Client: How does a nanobody grip a site that is partly greasy and partly polar, with an acidic side chain and exposed backbone to satisfy? The target is a GCN5-related N-acetyltransferase from Desulfocurvibacter africanus.

Target sequence: MKIRPYTAEDAQEVLRIWYDASLISHDFVPAEFWEAERENIITIYVPLAETWVAEDAGRVVGFMALIQHVLGGLFVDPAHQGRGIGTALVEFAKARKGPLEVDVFTQNAGARSFYEKRGFRLRNETIHGPTGCPQLTMVMDQ

Starting nanobody: QVQLVESGGGLVQAEGSLRLSCLVSGDTNFYLIMGWYRQAPGKQREFVARIKAGIGESYADSVRGRFTISKDNSKKTLYLQMGSLQPEDTAVYYCRLLDSGDYWGQGTQVTVSS

Folding the sequences together gives this model.
């Protein structure tokens, strides 16, 4: 497995992974929200952020978007879970940016557990305006 | 060179309203993360609100329902509409832009009298 910069050729796979993972992890948010955000994610967020893909055997299996030390998104293809891809992405990001920050939906227990195991701790709670759902801002050691 | 300049602060009575503005100049991709923070005397700077591209806005619980963050891309301006102001909202308010760099404004004073 190799972590490399995102390029425009990755757009379809990155969008698919983002959408599939979001529907599974955020089933408390209507699917219409994720469908409406597809274009913004691939035309604005991913190209403009510092985006890295995880590649295995020529296939994109995960990605992350960094904005300085903020982990703006980290997604693993649901078909490739349990292979340490998320951990590899976090460690790569930490090596480049130092201590990281992430927002997770409070109701996404899997993501909360994942980040807690990687040394993230709750800093504050927020409300995501478009969905009305609560989020946690979690940070690695200061 | 990216610069952020806040305006719209001042003295206001409790339950009043203010609208803060943050004008962004220079080469920047202000579509990523823009936000407001505040610092009261003797306290640490705290998060108030932010907009993340593709994700939307988020608010500190203490300002939920009272404050609204928005932006106008054509004017390169971030706004914070503050309603139902209370004395504990008294602080210097800072604009922040996080994209290819981490930029802060110099702040604007908001003072809420009882």
């Amino acid at each position: 497995m190799k972590i490399r910069p995102y390029t425009a050729e990755d757009a379809q796979e990155v969008l698919r992974i983002w959408y599939d993972a979001s529907l599974i992890s955020h089933d408390f948010v209507p699917a219409e929200f994720w469908e409406a955000e597809r274009e913004n994610i691939i035309t604005i967020y991913v190209p403009l952020a510092e985006t890295w893909v995880a590649e295995d055997a020529g296939r994109v299996v995960g990605f992350m978007a960094l904005i300085q030390h903020v982990l703006g998104g980290l997604f693993v293809d649901p078909a490739h879970q349990g292979r340490g891809i998320g951990t590899a992405l976090v460690e790569f990001a930490k090596a480049r940016k130092g201590p990281l920050e992430v927002d997770v939906f409070t109701q996404n227990a899997g993501a909360r557990s994942f980040y807690e195991k990687r040394g993230f701790r709750l800093r504050n709670e927020t409300i995501h305006g478009p969905t009305g759902c609560p989020q946690l801002t979690m940070v690695m050691d200061q | 060179q990216v610069q952020l300049v806040e305006s719209g602060g001042g003295l206001v009575q409790a339950e009043g309203s203010l609208r803060l503005s943050c004008l962004v100049s220079g080469d920047t991709n202000f579509y990523l993360i823009m936000g407001w923070y505040r610092q009261a005397p003797g306290k640490q700077r705290e998060f108030v609100a932010r907009i993340k591209a593709g994700i939307g806005e988020s608010y500190a619980d203490s300002v939920r329902g009272r404050f609204t963050i928005s932006k106008d891309n054509s004017k390169k301006t971030l706004y914070l509409q503050m309603g139902s102001l209370q004395p504990e909202d008294t602080a210097v308010y800072y604009c922040r832009l996080l994209d290819s760099g981490d930029y802060w404004g110099q702040g604007t004073q908001v003072t809420v009298s009882s």

Consultant: It has to cover hydrocarbon while giving buried polar groups partners. The structures and outcomes here come from computed predictions, not measured affinities. Numbering runs sequentially along each chain, without an antibody scheme.

Client: Take L98V/G101F in CDR3. Binder Leu98 rests against target Ile67, Gln68 and Val70, while Gly101 grazes that Gln68.

Consultant: This ranks far lower, so the start remains the running best. No reliable pose emerges, leaving no contacts to explain which mutation is responsible.

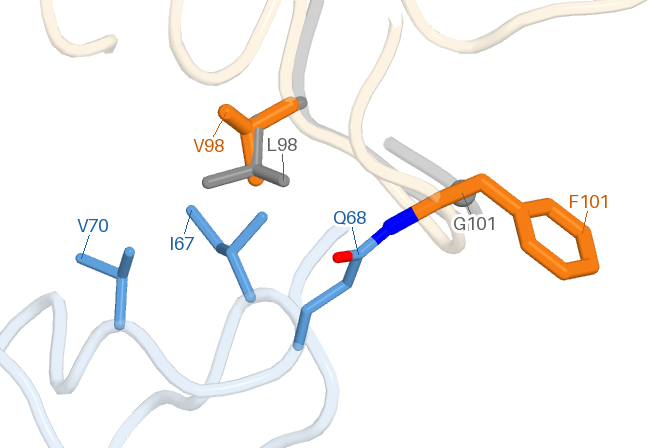
L98V/G101F near target Ile67, Gln68 and Val70, with old side chains gray, new ones orange and target residues blue. In every panel, a dashed line is a polar contact in that particular model; the discussion ignores those that don't recur across predictions.

Client: What about M34T/R50T? Met34 has no steady target contact. Arg50 forms a salt bridge with target Asp103 and a hydrogen bond to Thr137, but lies near target Arg123.

Consultant: The pair ranks higher and becomes the running best. Neither threonine keeps a steady contact. Relieving repulsion from Arg123 may outweigh the lost bonds, though the two mutations cannot be separated.

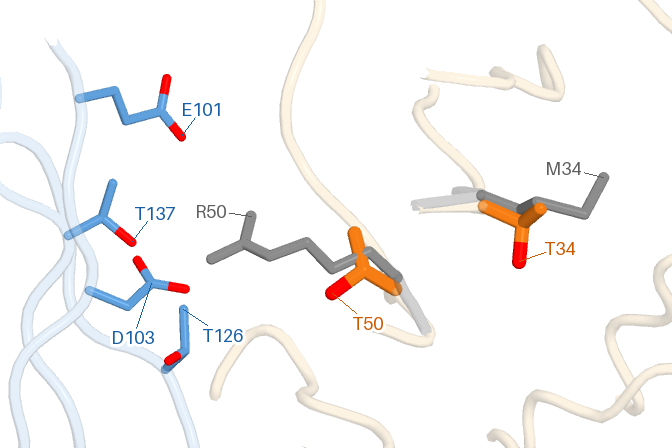
M34T/R50T with target Glu101, Asp103, Thr126 and Thr137.

Client: And I55W, in CDR2? Ile55 makes a backbone hydrogen bond to target His128.

Consultant: It is expected to help and is carried forward. Trp55 keeps that bond, lies against target Phe105, His128 and Gln135, and hydrogen-bonds to Gln135. Its broad ring and NH donor probably suit this aromatic and polar patch.

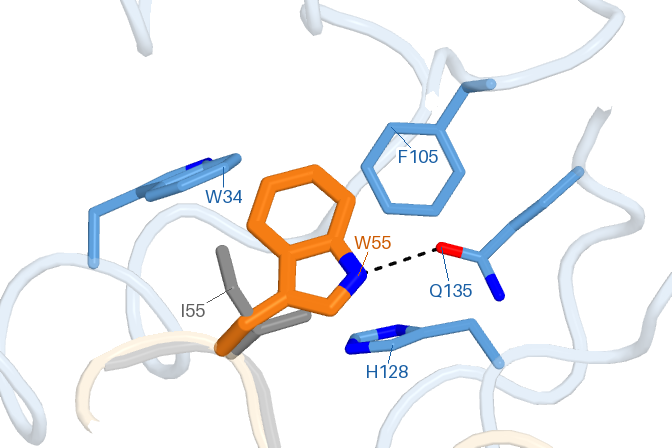
I55W among target Trp34, Phe105, His128 and Gln135.

Client: How does D99Y fare? Asp99 has a backbone hydrogen bond to target Gln68.

Consultant: It ranks about level, so Asp99 stays. Tyrosine preserves the bond and reaches target Leu48, but binder Tyr31 loses its contact there, perhaps an even trade.

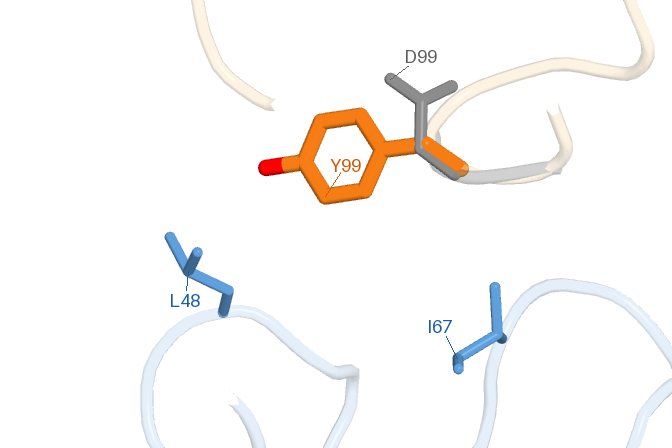
D99Y beside target Leu48 and Ile67.

Client: Consider G54L/L98W. Gly54 in CDR2 brushes target Glu37 and Ile41, and Leu98 covers target Ile67, Gln68 and Val70.

Consultant: That ranks far below the running best. Leu54 meets target Ile41, Tyr45 and Gly72, but Trp98 only skims Ile67, and binder Trp55 loses its packing against Gln135. Tryptophan may fit poorly at 98, although Leu54 could share the blame.

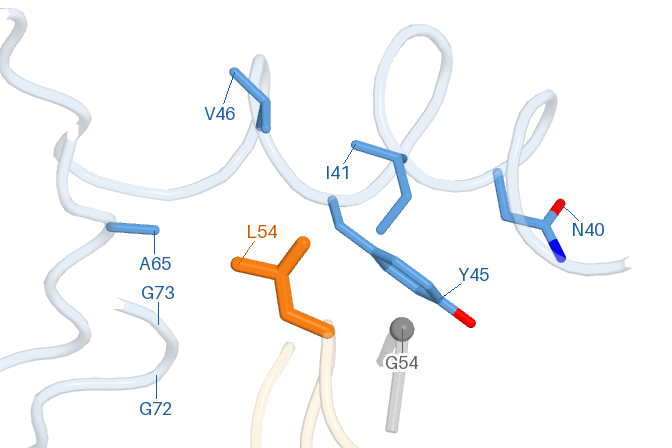
G54L near target Ile41, Tyr45 and Gly72.

Client: What of I33Y/L98W? Ile33, in CDR1, shares target Ile67 and Val70 with Leu98.

Consultant: The pair is expected to hurt badly and is dropped. Tyr33 retains both contacts, while Trp98 hardly reaches either. This again suggests a poor fit for tryptophan, without isolating it.

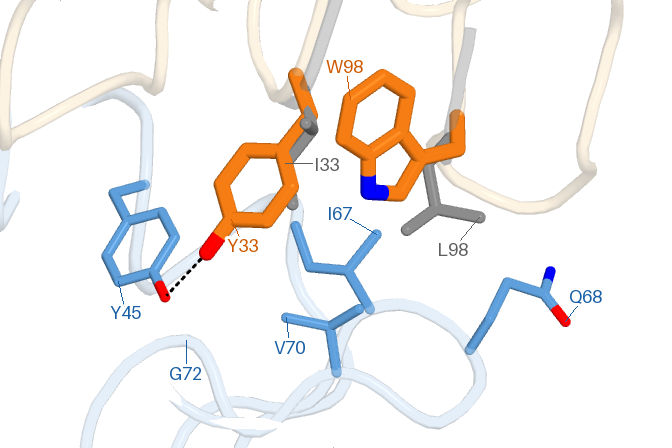
I33Y/L98W by target Ile67, Gln68 and Val70.

Client: And L32I/I33T? Leu32 sits against target Leu48 and Ile67, and Ile33 against target Ile67 and Val70.

Consultant: It ranks much lower and is set aside. Ile32 keeps its partners, but Thr33 just grazes Ile67, and binder Tyr31 loses Leu48. Small, polar threonine plausibly covers this greasy strand poorly, though either mutation could matter.

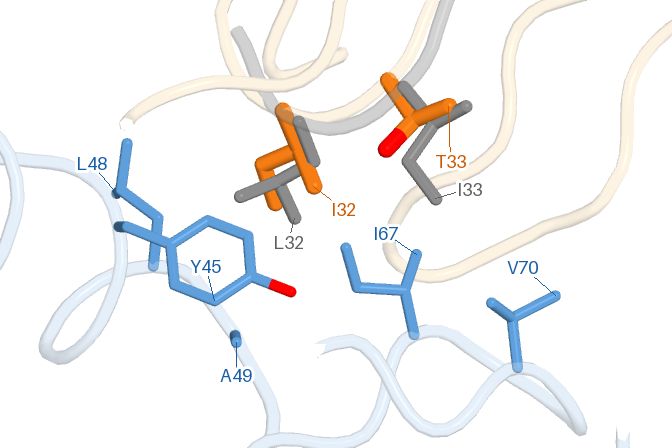
L32I/I33T facing target Leu48, Ile67 and Val70.

Client: What does N29S do? Asn29, in CDR1, lightly brushes target Leu48.

Consultant: It ranks higher, joining M34T/R50T/I55W in the running best. Ser29 settles against Leu48, although binder Trp55 loses its packing with target Gln135. The shorter side chain may let the loop approach the helix more closely.

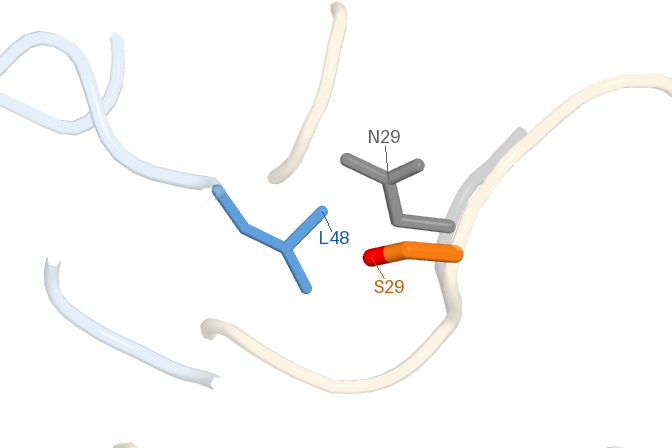
N29S next to target Leu48.

Client: How about L32P/G101F? Leu32 contacts target Leu48, Ala49 and Ile67, and Gly101 skims target Gln68.

Consultant: This falls far below the running best. Pro32 retains only Ile67, and Phe101 adds nothing. Binder Phe30 reaches Leu48, but Ser29 and Tyr31 lose it, and Tyr31 also leaves target Ile44. Proline may distort CDR1, though its effect is not isolated.

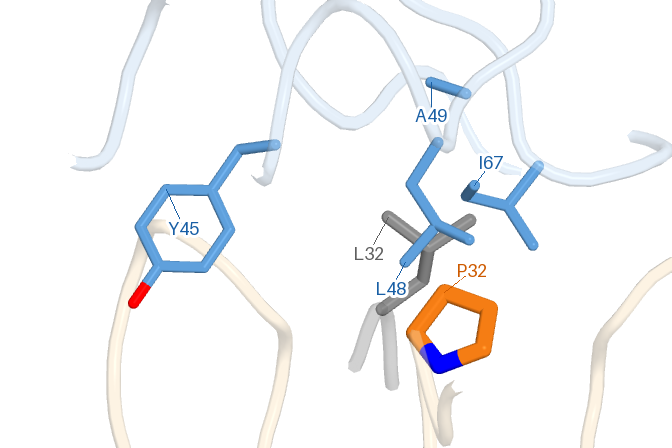
L32P with target Leu48, Ala49 and Ile67.

Client: And D99M, at the residue with the backbone bond to target Gln68?

Consultant: It is expected to hurt, so Asp99 stays. The bond survives, and binder Leu32 and Trp55 gain contacts, but Ser29 and Tyr31 lose target Leu48, and Tyr31 loses Ile44. Position 99 seems to influence how CDR1 sits.

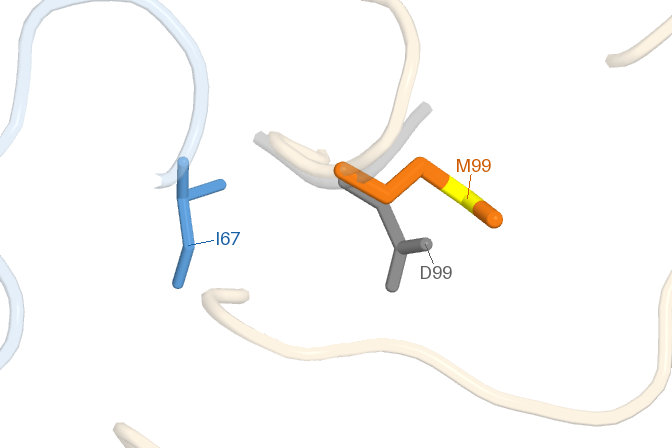
D99M near target Ile67.

Client: Take Y31H/S58G. Tyr31 lies on target Ile44 and Leu48, and Ser58 in CDR2 hydrogen-bonds to target Gln135.

Consultant: The design ranks far lower and is dropped. His31 keeps only Leu48, Gly58 loses the bond, and the pose shifts, with binder Glu57 leaving target Pro130. Weakening two separate anchors could explain the size of the loss.

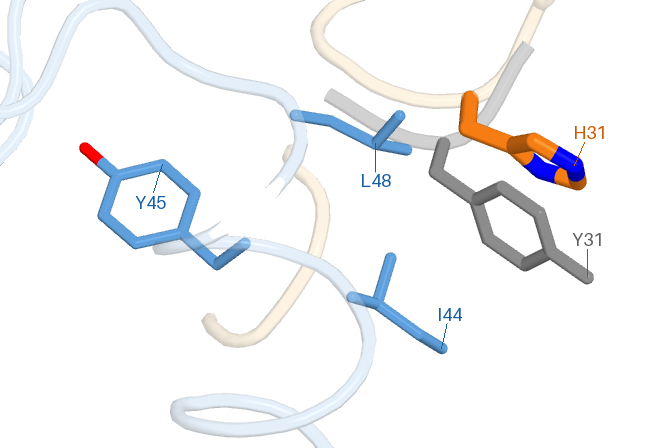
Y31H beside target Ile44, Tyr45 and Leu48.

Client: What about Y31F alone, changing the ring that covers target Ile44 and Leu48?

Consultant: It ranks lower, and Tyr31 is retained. Phenylalanine keeps both contacts, but binder Ser29 loses Leu48. The hydroxyl may help position the loop, though the contacts do not show how.

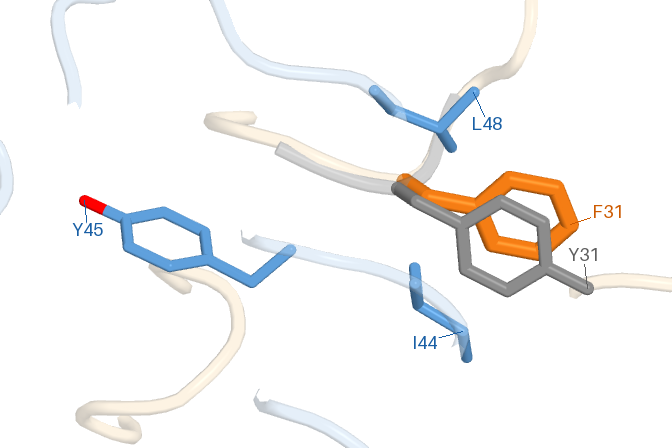
Y31F beside target Ile44, Tyr45 and Leu48.

Client: And G101Y? Gly101 makes only glancing contact with target Gln68.

Consultant: That is expected to hurt, so glycine stays. Tyrosine engages Gln68 no better, and binder Ser29 slips off target Leu48. The added bulk apparently finds no useful surface.

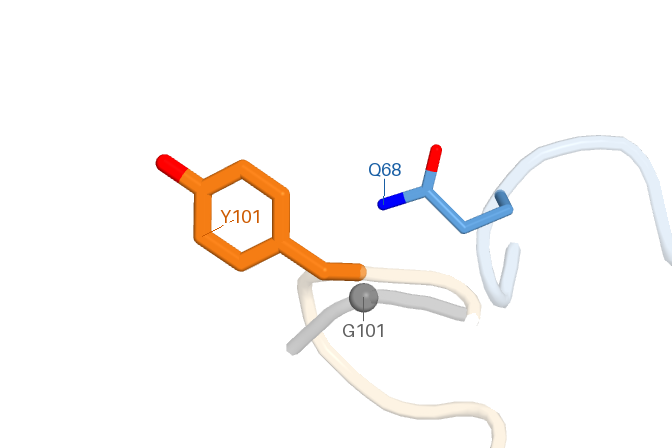
G101Y near target Gln68.

Client: How does L98F/G101E compare? Leu98 meets target Ile67, Val70 and Gln68, the glutamine that Gly101 brushes.

Consultant: It ranks below the running best. Phe98 keeps those partners and adds target His69, while Glu101 stays peripheral and binder Ser29 loses target Leu48. Since G101Y alone also ranks lower, phenylalanine need not be the cause.

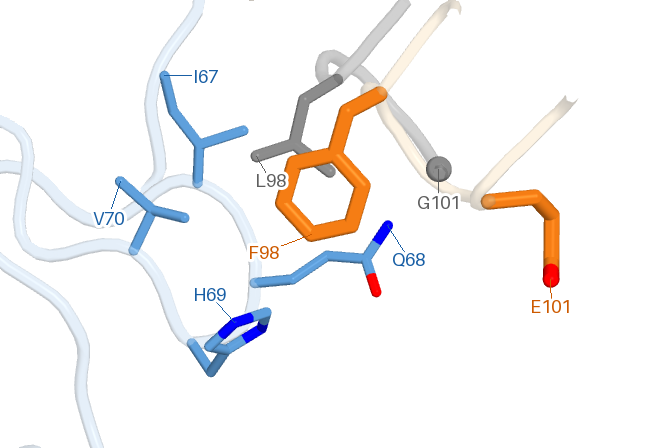
L98F/G101E with target Ile67, Gln68, His69 and Val70.

Client: Consider S58F/Y59F. Ser58 hydrogen-bonds to target Gln135, while Tyr59 pairs backbones with target Ile127 and touches Gly129.

Consultant: These are expected to hurt greatly, and neither is kept. Phe59 preserves its contacts, while Phe58 trades the hydrogen bond for packing against target His128 and Gln135. Binder Trp55 gains target Phe75, but Ser29, Ile33 and Ala53 lose target Leu48, Val70 and Tyr45 respectively. Bulk at 58 may unsettle the wider fit, though Y59F could contribute.

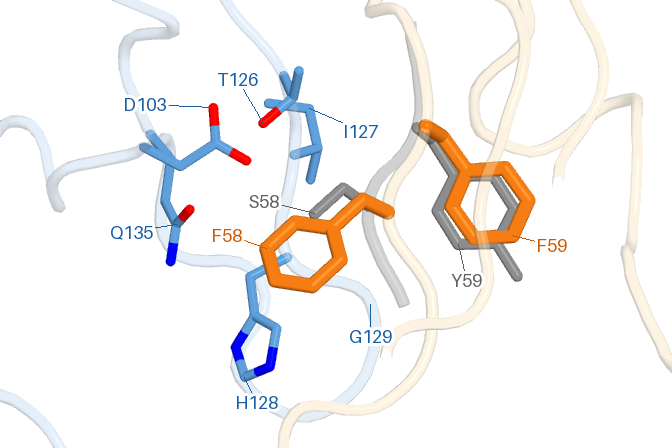
S58F/Y59F along target Ile127, His128, Gly129 and Gln135.

Client: What happens with D99V, given Asp99's backbone bond to target Gln68?

Consultant: It ranks far lower, leaving Asp99 in place. Val99 loses the bond and merely grazes target Ile67 and Gln68, while binder Ser29 and Tyr31 lose their helix contacts. Branching near the backbone may disturb a geometry that tyrosine and methionine preserve.

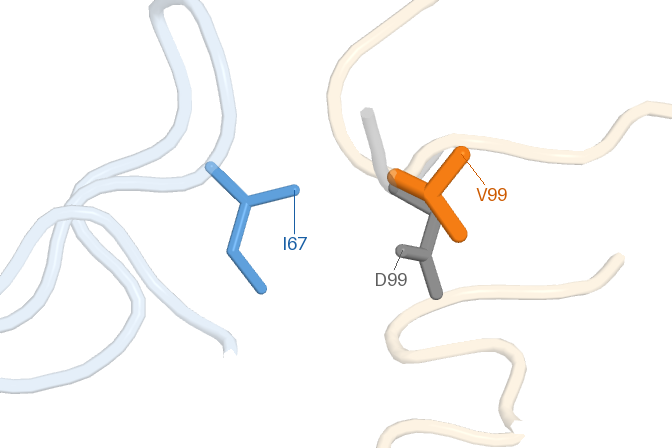
D99V near target Ile67.

Client: And Y31G/L32F? Tyr31 covers target Ile44 and Leu48, and Leu32 covers target Leu48, Ala49 and Ile67.

Consultant: Against the running best, it ranks much lower. Phe32 keeps its partners, but Gly31 has no steady contact, and binder Ser29 and Ala53 lose target Leu48 and Tyr45. Removing the ring at 31 is a likely cause, though it is not isolated.

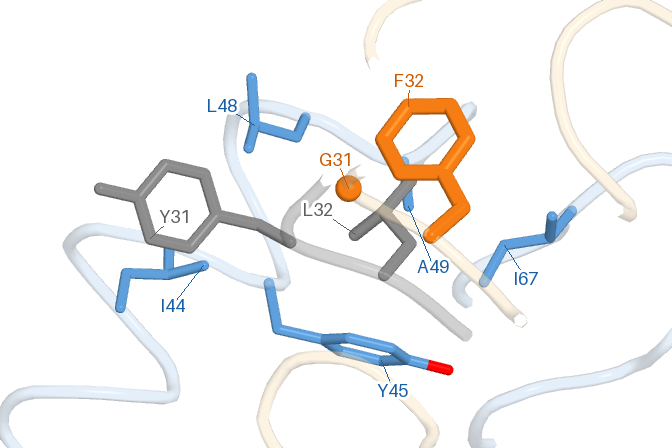
Y31G/L32F facing target Ile44, Leu48, Ala49 and Ile67.

Client: Which design is best overall?

Consultant: The one carrying N29S/M34T/R50T/I55W, which ranks far higher than the start and has a confidently predicted interface.

Its sequence: QVQLVESGGGLVQAEGSLRLSCLVSGDTSFYLITGWYRQAPGKQREFVATIKAGWGESYADSVRGRFTISKDNSKKTLYLQMGSLQPEDTAVYYCRLLDSGDYWGQGTQVTVSS

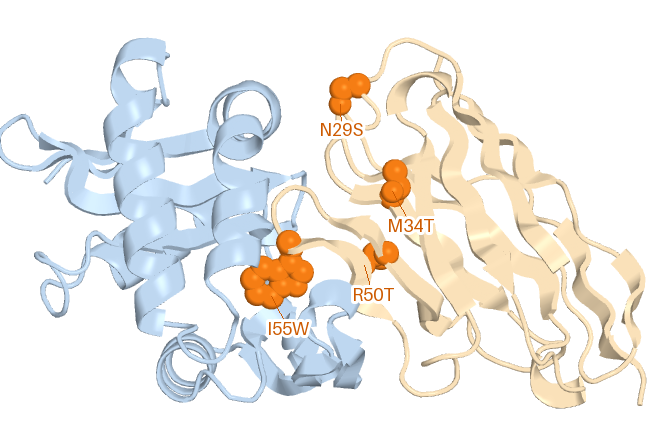
The whole complex, with the target pale blue, the binder pale orange and side chains that differ from the start as orange spheres.

Client: So what does this target want from a binder?

Consultant: The predictions favor close hydrophobic cover of target Ile44, Leu48, Ile67 and Val70. The binder supplies it with a small serine at 29, tyrosine at 31, and aliphatic Leu32, Ile33 and Leu98, though evidence for those last three comes from paired mutations.

On the polar side, they favor a large aromatic donor, Trp55, against target Phe105, His128 and Gln135. The best model also keeps Lys52 paired with target Asp103, Ser58 bonded to Gln135, and backbone bonds from Glu57 and Tyr59 to target Gly129 and Ile127. Asp99 and Ser100 hold target Gln68. Threonines at 34 and 50 are favored as a pair, even at the cost of a salt bridge.

The predictions disfavor bulk at 101, valine or methionine at 99, and combinations containing tryptophan at 98, proline at 32, threonine at 33 or a replacement for Ser58. New contacts often fail to raise the ranking when CDR1 loses contact with the target helix.